Reading a nanobody interface with an ester cyclase

The target was an ester cyclase from Streptomycetaceae: MPTTLTAEQQREVIEKVFHEGLDLGDLSAADRYLTADFRNNGSHDDSMRGPEAFKHTIKIQQSAFSDIRYEILDFISMGDKAAIRWVMHGKHTGPFIGIPATGLQVQHQAIIWFRFEGDRIAERWGIVDNFTLERFLKSGGKPVGPLTPAGANGGPGAGKPAA

The starting binder was a nanobody (VHH) of 121 residues: EVQLVESGGRLVRTGGSLRLSCAASGDTASIIVIGWFRQAPGKEREVVAEIVRKSGKAWHADFVKGRFTISRDNAKNTVYLQMNSLKPEDTAVYYCAALTLYNTGLGYNHWGQGTQVTVSS

Predicted structure:
């Protein structure tokens, strides 16, 4: 019998998989909360499948960061789909995205969609802001803000009438 | 390149102990996780234990918790599997594997040739 979780129940599953798997590094969380055919979509490698795909992510995170803590900043839900915005707090203690350990404290953000089958997560789509993290790490921890749009600070055509 | 060589597999009696070694050579600085796997005849290969090279954080499969312990000696580029309270069900070829920072797929991208462990009743 298909079971549709409430939004609150969906959030609880997501919170558990993030805390048990990502914060604590418990690989068996992948088996508890994901379907056997789980797909980690929207990444560079759509061949990543099943709970092993998430276990791989946990191992990478545990090798790259210490004191990992995920915080869910926003949550929305409709039917069998839910989306979150999260921030990861951690110390950069091993290689990540081609950058050797820096020792810096990071705040790494993403927006992720999930699709549920019963009480388990079946698919994930996501955009992870590696660009901001990379700039932060390569700059030695200098704050990184959004780029000013072209023309806003006096670039070509900004606020100047043609003669 | 990373090369892995397992050693220490042999015949032991039920209840006995054995320590397996996995010696790494080549680009050992690229290794981020080392794991022990096993495969019994007619069965699928299964993870036994894994360890993060730098931090020493380790994971053990439920079927070996309390009996097997993974450890590492980074000065020797060697990872160990201490196997206690051995059972006939532990009979398998044991493989060492490495996940390196150059891996582009799931799982481990370097494997040893294996060492046979046989547990007699």
């Amino acid at each position: 019998m298909p079971t549709t979780l409430t939004a609150e129940q969906q959030r609880e599953v997501i919170e558990k998989v993030f805390h048990e798997g990502l914060d604590l590094g418990d690989l068996s969380a992948a088996d508890r909360y994901l379907t056997a055919d789980f797909r980690n979509n929207g990444s560079h490698d759509d061949s990543m499948r099943g709970p092993e795909a998430f276990k791989h992510t946990i191992k990478i995170q545990q090798s790259a960061f210490s004191d990992i803590r995920y915080e869910i900043l926003d949550f929305i839900s409709m039917g069998d789909k839910a989306a979150i915005r999260w921030v990861m707090h951690g110390k950069h203690t091993g290689p990540f995205i081609g950058i050797p350990a820096t020792g810096l404290q990071v705040q790494h953000q993403a927006i992720i969609w999930f699709r549920f089958e019963g009480d388990r997560i079946a698919e994930r789509w996501g955009i992870v802001d590696n660009f901001t993290l990379e700039r932060f790490l390569k700059s030695g921890g200098k704050p990184v803000g959004p780029l000013t749009p072209a023309g806003a600070n006096g670039g070509p055509g900004a606020g100047k009438p043609a003669a | 390149e990373v090369q892995l060589v397992e050693s220490g597999g042999r015949l032991v009696r039920t209840g006995g102990s054995l320590r397996l070694s996995c010696a790494a050579s080549g680009d050992t600085a690229s290794i981020i996780v080392i794991g022990w796997f096993r495969q019994a005849p007619g069965k699928e290969r299964e993870v036994v234990a894994e360890i993060v090279r730098k931090s020493g954080k380790a994971w053990h499969a439920d079927f070996v918790k309390g009996r097997f312990t993974i450890s590492r000696d980074n000065a020797k580029n060697t990872v160990y599997l201490q196997m206690n309270s051995l059972k006939p069900e532990d009979t398998a070829v044991y493989y060492c594997a490495a996940l390196t920072l150059y891996n582009t797929g799931l799982g481990y991208n370097h494997w040893g040739q294996g060492t046979q462990v046989t547990v007699s009743s």

The site combined a helical stretch of the target, carrying His56, Lys59, Gln62 and Ser63, with neighbouring patches around Gly25, Asp45 and Pro95. At the start, the binder's Ile32 in CDR1 rested against target Ser63. CDR2 supplied Glu50, Val52, Lys57 and Trp59, while Leu99 and Leu106 in CDR3 met target His56. Numbering here is sequential along each chain, not by an antibody scheme. All structures and binding effects came from computation, and none was measured.

The first candidate, p.Lys57Ser in CDR2, was predicted to be a worse binder than the starting design. Lys57 had lain against target Gly25 and Gln62, and the serine variant could not be placed reliably. Serine was probably too short to cover the same surface, and lysine stayed.

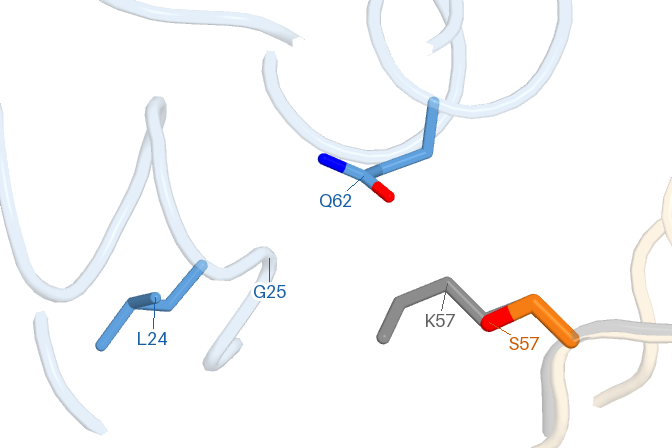
The p.Lys57Ser variant laid onto the earlier pose, with the old side chain gray, the new one orange, and target Leu24, Gly25 and Gln62 blue. In every panel, a dashed line is a polar contact in that particular model; some don't hold up in repeat predictions, and the text doesn't count them.

There was reason to expect that p.Gly105Glu in CDR3 would make binding much stronger, and it became the best design so far. Glutamate, like the glycine before it, only grazed target Asp45 and His56, so local contacts did not explain the gain. Elsewhere, binder Lys54 acquired a hydrogen bond to the backbone of target Thr93. Replacing a flexible glycine may have steadied the loop and adjusted how the binder sat.

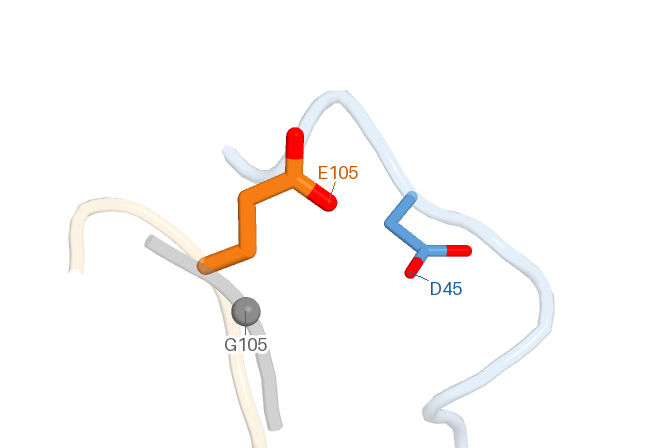
The p.Gly105Glu mutation beside target Asp45.

Made on that new background, p.Glu50Met in CDR2 was a large predicted loss for binding. Glu50 had both pressed against target Lys59 and formed a salt bridge with it, whereas the variant had no dependable pose. Methionine has similar reach but no charge, which suggested that the ion pair mattered.

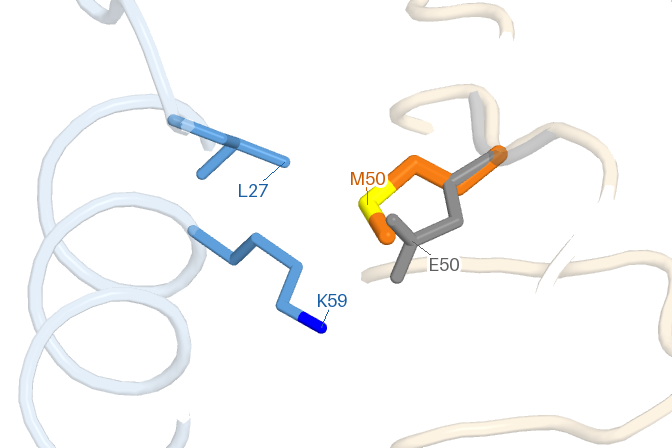
The p.Glu50Met variant overlaid on the earlier pose, with target Leu27 and Lys59.

The CDR2 mutation p.Lys57Asp was expected to weaken binding sharply. In the best design so far, Lys57 leaned on target Gly25, and with aspartate the binding geometry became uncertain. A short, negative side chain may have been a poor partner for the backbone carbonyls of that target loop.

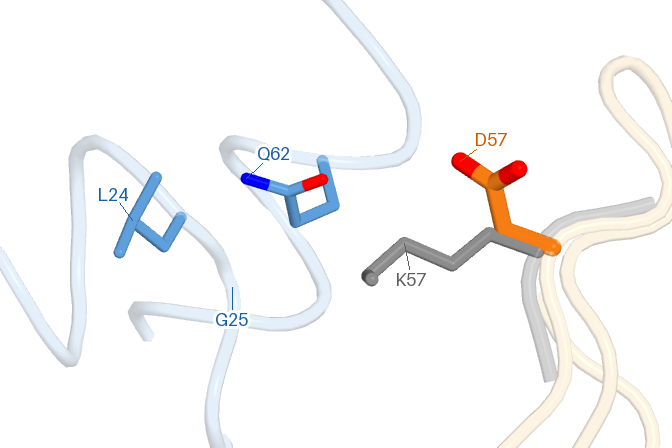
The p.Lys57Asp variant on the earlier pose, with target Leu24, Gly25 and Gln62.

At the same position, p.Lys57His was modelled as a far worse binder than the best design so far. No trustworthy arrangement emerged to replace lysine's contact with target Gly25. Serine, aspartate and histidine all lack lysine's long, flexible chain and steady positive charge, so either feature could have been responsible.

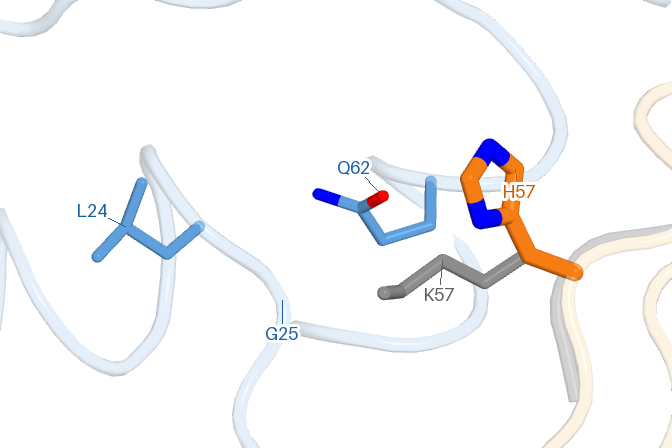
The p.Lys57His variant on the earlier pose, with target Leu24, Gly25 and Gln62.

In CDR1, there was reason to expect much weaker binding from p.Ile32Val. Ile32 had touched both Ser63 on the target helix and Pro95 in a target loop, and the valine variant's placement was unclear. Valine is only one carbon smaller, so the fit there may have depended on isoleucine's full reach.

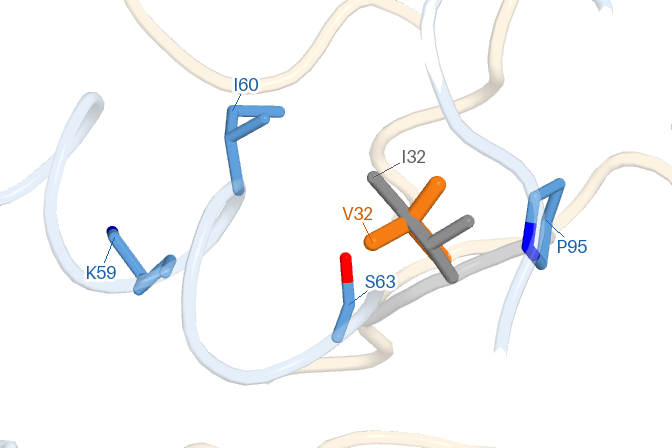
The p.Ile32Val variant on the earlier pose, among target Lys59, Ile60, Ser63 and Pro95.

The CDR3 mutation p.Leu99Glu was a heavy computed loss for binding. Leu99 had sat against target His56, while glutamate yielded no convincing complex. Putting a charge into a packed, nonpolar position probably meant stripping water from it without enough compensation.

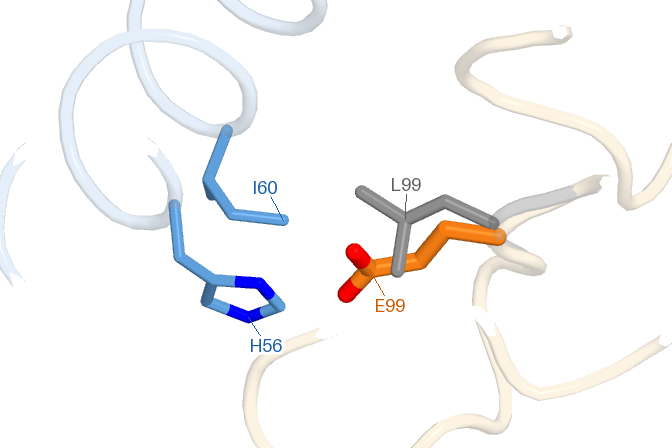
The p.Leu99Glu variant on the earlier pose, with target His56 and Ile60.

Back in CDR1, p.Val33Gln was expected to weaken binding greatly. Val33 had only brushed target Lys59, and the variant could not be positioned with confidence, so contacts explained little. A compact, nonpolar residue may have been needed to support its neighbours.

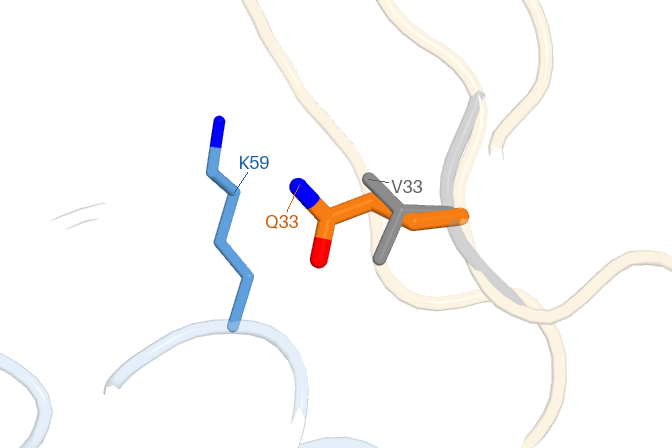
The p.Val33Gln variant on the earlier pose, beside target Lys59.

The p.Leu106Lys candidate was predicted to be a better binder than the best design so far, and this CDR3 mutation was kept alongside Glu105. Leucine had nestled against target Met48 and His56, whereas lysine only skimmed Asp45 and Met48. Less packing could hardly explain the improvement, but a positive charge near target Asp45 and the binder's own Glu105 may have eased repulsion between them.

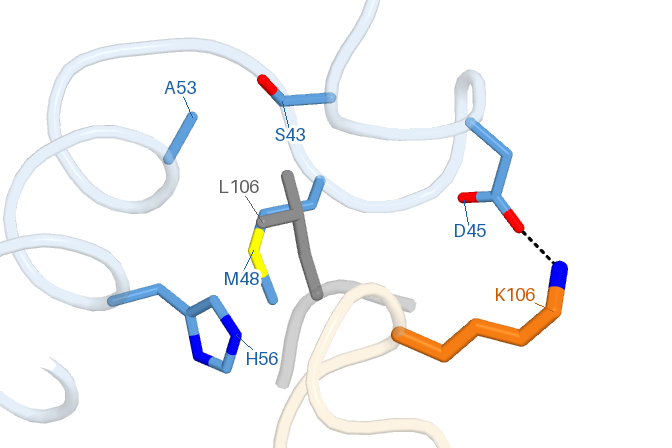
The p.Leu106Lys mutation with target Ser43, Asp45, Met48, Ala53 and His56.

There was reason to expect that p.Trp59His in CDR2 would make binding far weaker. Trp59 had hydrogen-bonded to the backbone of target Gly25 while spreading across Leu27, Lys59 and Gln62. The histidine variant found no reliable fit. Histidine can also donate a hydrogen bond, but its smaller ring probably could not match that reach or coverage.

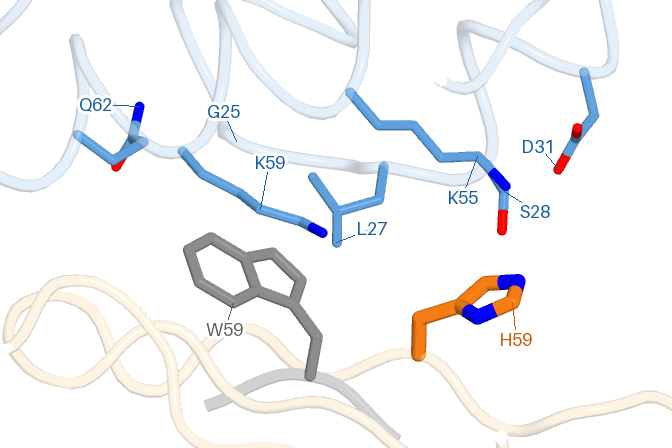
The p.Trp59His mutation among target residues including Gly25, Leu27, Lys59 and Gln62.

Also in CDR2, p.Val52Gln was a large modelled loss for binding. Val52 had fitted against target Ser63, and glutamine left the pose in doubt. A longer, polar side chain was probably hard to accommodate so close to the helix.

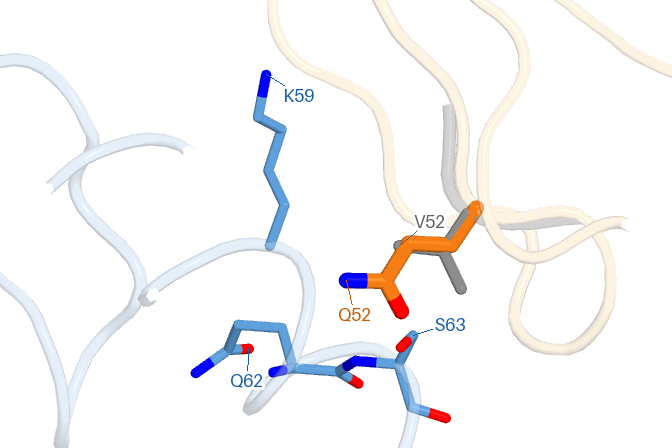
The p.Val52Gln variant on the earlier pose, with target Lys59, Gln62 and Ser63.

The nearby CDR2 mutation p.Lys54Asn was expected to improve binding, and it was carried forward. Lysine had hydrogen-bonded to the backbone of target Thr93. Asparagine kept that link and added another to the backbone of Ser63. Its compact amide seemed well suited to bridging the target's loop and helix.

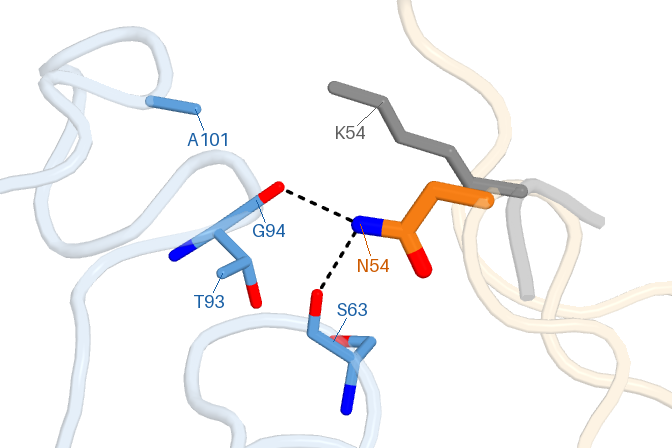
The p.Lys54Asn mutation with target Ser63, Thr93, Gly94 and Ala101.

With p.Leu101Trp in CDR3, the nanobody was predicted to bind better than the best design so far, and took its place. Leucine had rested on target Pro95, and tryptophan held that contact while extending to Gly98. Proline rings and the exposed backbone at glycine can make good surfaces for a flat aromatic group, which plausibly explained the gain.

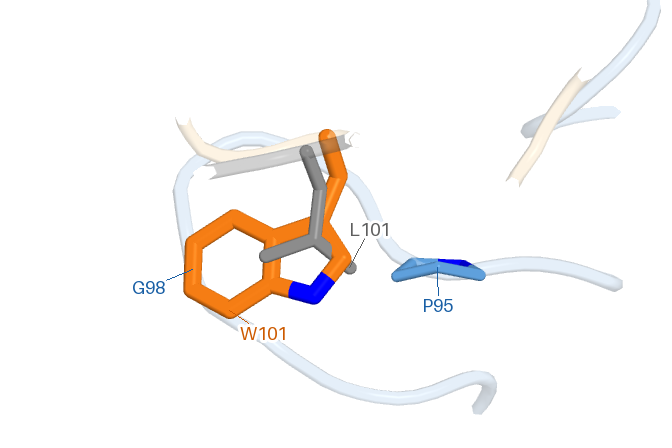
The p.Leu101Trp mutation with target Pro95 and Gly98.

There was reason to expect much weaker binding from p.Glu50Trp in CDR2. It removed the glutamate that lay against target Lys59 and paired with its charge, and no secure pose resulted. Aromatic rings can attract lysine, but this bulky one apparently could not stand in for the salt bridge.

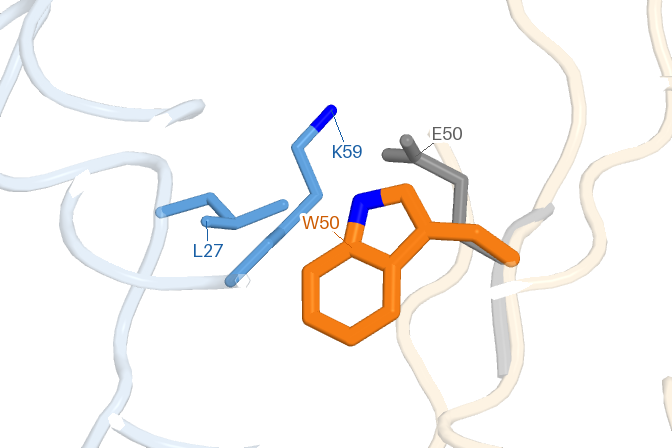
The p.Glu50Trp variant on the earlier pose, with target Leu27 and Lys59.

The CDR2 mutation p.Ser55Tyr was a predicted loss for binding. Serine had just reached target Gln62, and tyrosine made only glancing contact with Gln62, Phe65 and Thr93. Meanwhile, binder Asn54 lost its hydrogen bond to the backbone of target Ser63. The ring may have displaced its neighbour while offering little in return.

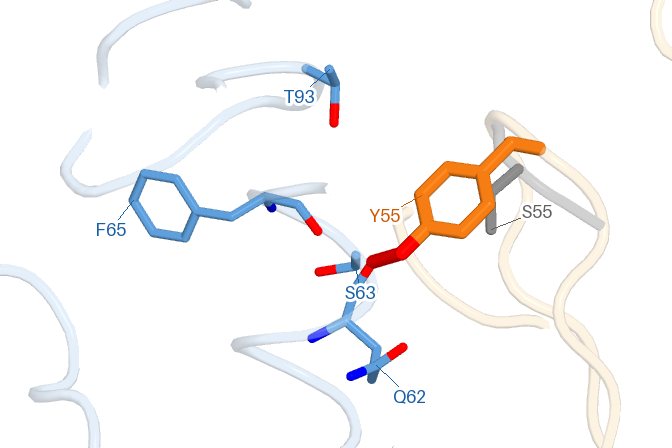
The p.Ser55Tyr mutation with target Gln62, Ser63, Phe65 and Thr93.

In CDR1, p.Val33Tyr was expected to weaken binding severely. Where valine had scarcely met target Lys59, tyrosine pressed against it and hydrogen-bonded to target His56. However, binder Ile32 lost its packing on target Ser63, binder Asn54 lost its bond to that residue's backbone, and binder Leu99 came away from His56. As with glutamine, extra size seemed the likely problem, here buying new contacts at the expense of established ones.

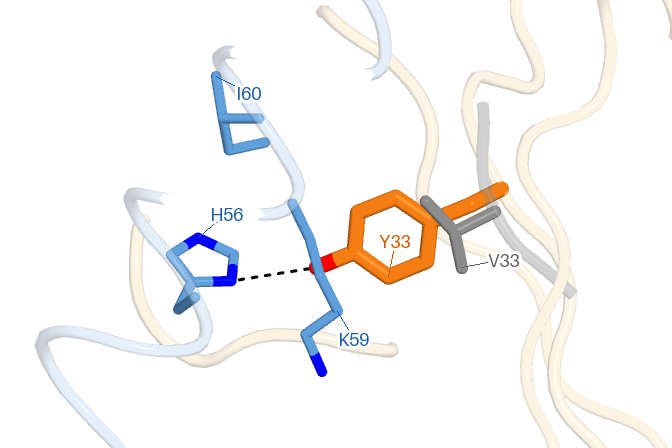
The p.Val33Tyr mutation with target His56, Lys59 and Ile60.

The p.Glu50Tyr candidate was computed to be a far worse binder than the best design so far. Glutamate's packing and salt bridge with target Lys59 again gave way to an uncertain pose. Methionine, tryptophan and tyrosine differ in shape but are all uncharged, making the missing negative charge the simplest shared explanation.

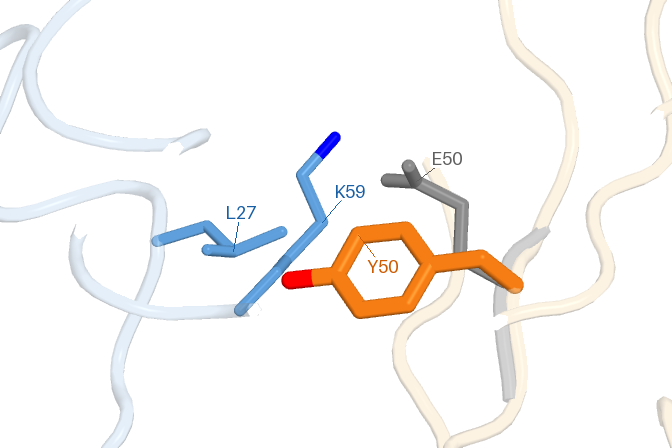
The p.Glu50Tyr variant on the earlier pose, with target Leu27 and Lys59.

The best design overall carried p.Gly105Glu, p.Leu106Lys, p.Lys54Asn and p.Leu101Trp. It was predicted to bind far better than the start, with a confidently modelled interface.

Its sequence was: EVQLVESGGRLVRTGGSLRLSCAASGDTASIIVIGWFRQAPGKEREVVAEIVRNSGKAWHADFVKGRFTISRDNAKNTVYLQMNSLKPEDTAVYYCAALTWYNTEKGYNHWGQGTQVTVSS

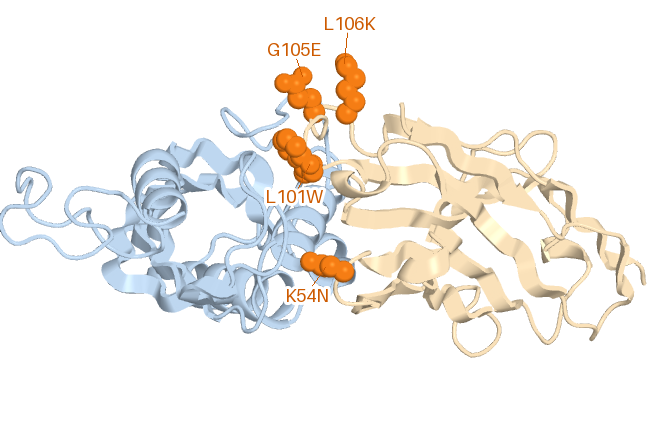
The whole final complex, with the target pale blue, the binder pale orange, and side chains that differ from the start as orange spheres.

Against this target, the predictions favored a binder whose CDR2 offered a negative Glu50 to target Lys59 and a broad Trp59 to the surface around it. They also favored hydrogen bonds to the target's backbone, made in the final design by Trp59 to Gly25, the long Lys57 to Leu24, and the compact Asn54 to Ser63 and Thr93. Closely fitting nonpolar side chains suited the helix, with binder Ile32 and Val52 on target Ser63 and binder Leu99 on target His56.

Further along CDR3, the predictions favored an aromatic Trp101 over target Pro95 and Gly98, and the charged Glu105 and Lys106 near target Asp45. Binder Thr104, never varied, also bonded through its backbone to target His56 and rested on Ile60. The changes they argued against in the binder were neutralizing Glu50, shrinking Ile32, Lys57 or Trp59, making Val52 or Leu99 polar, and adding bulk at Val33 or Ser55.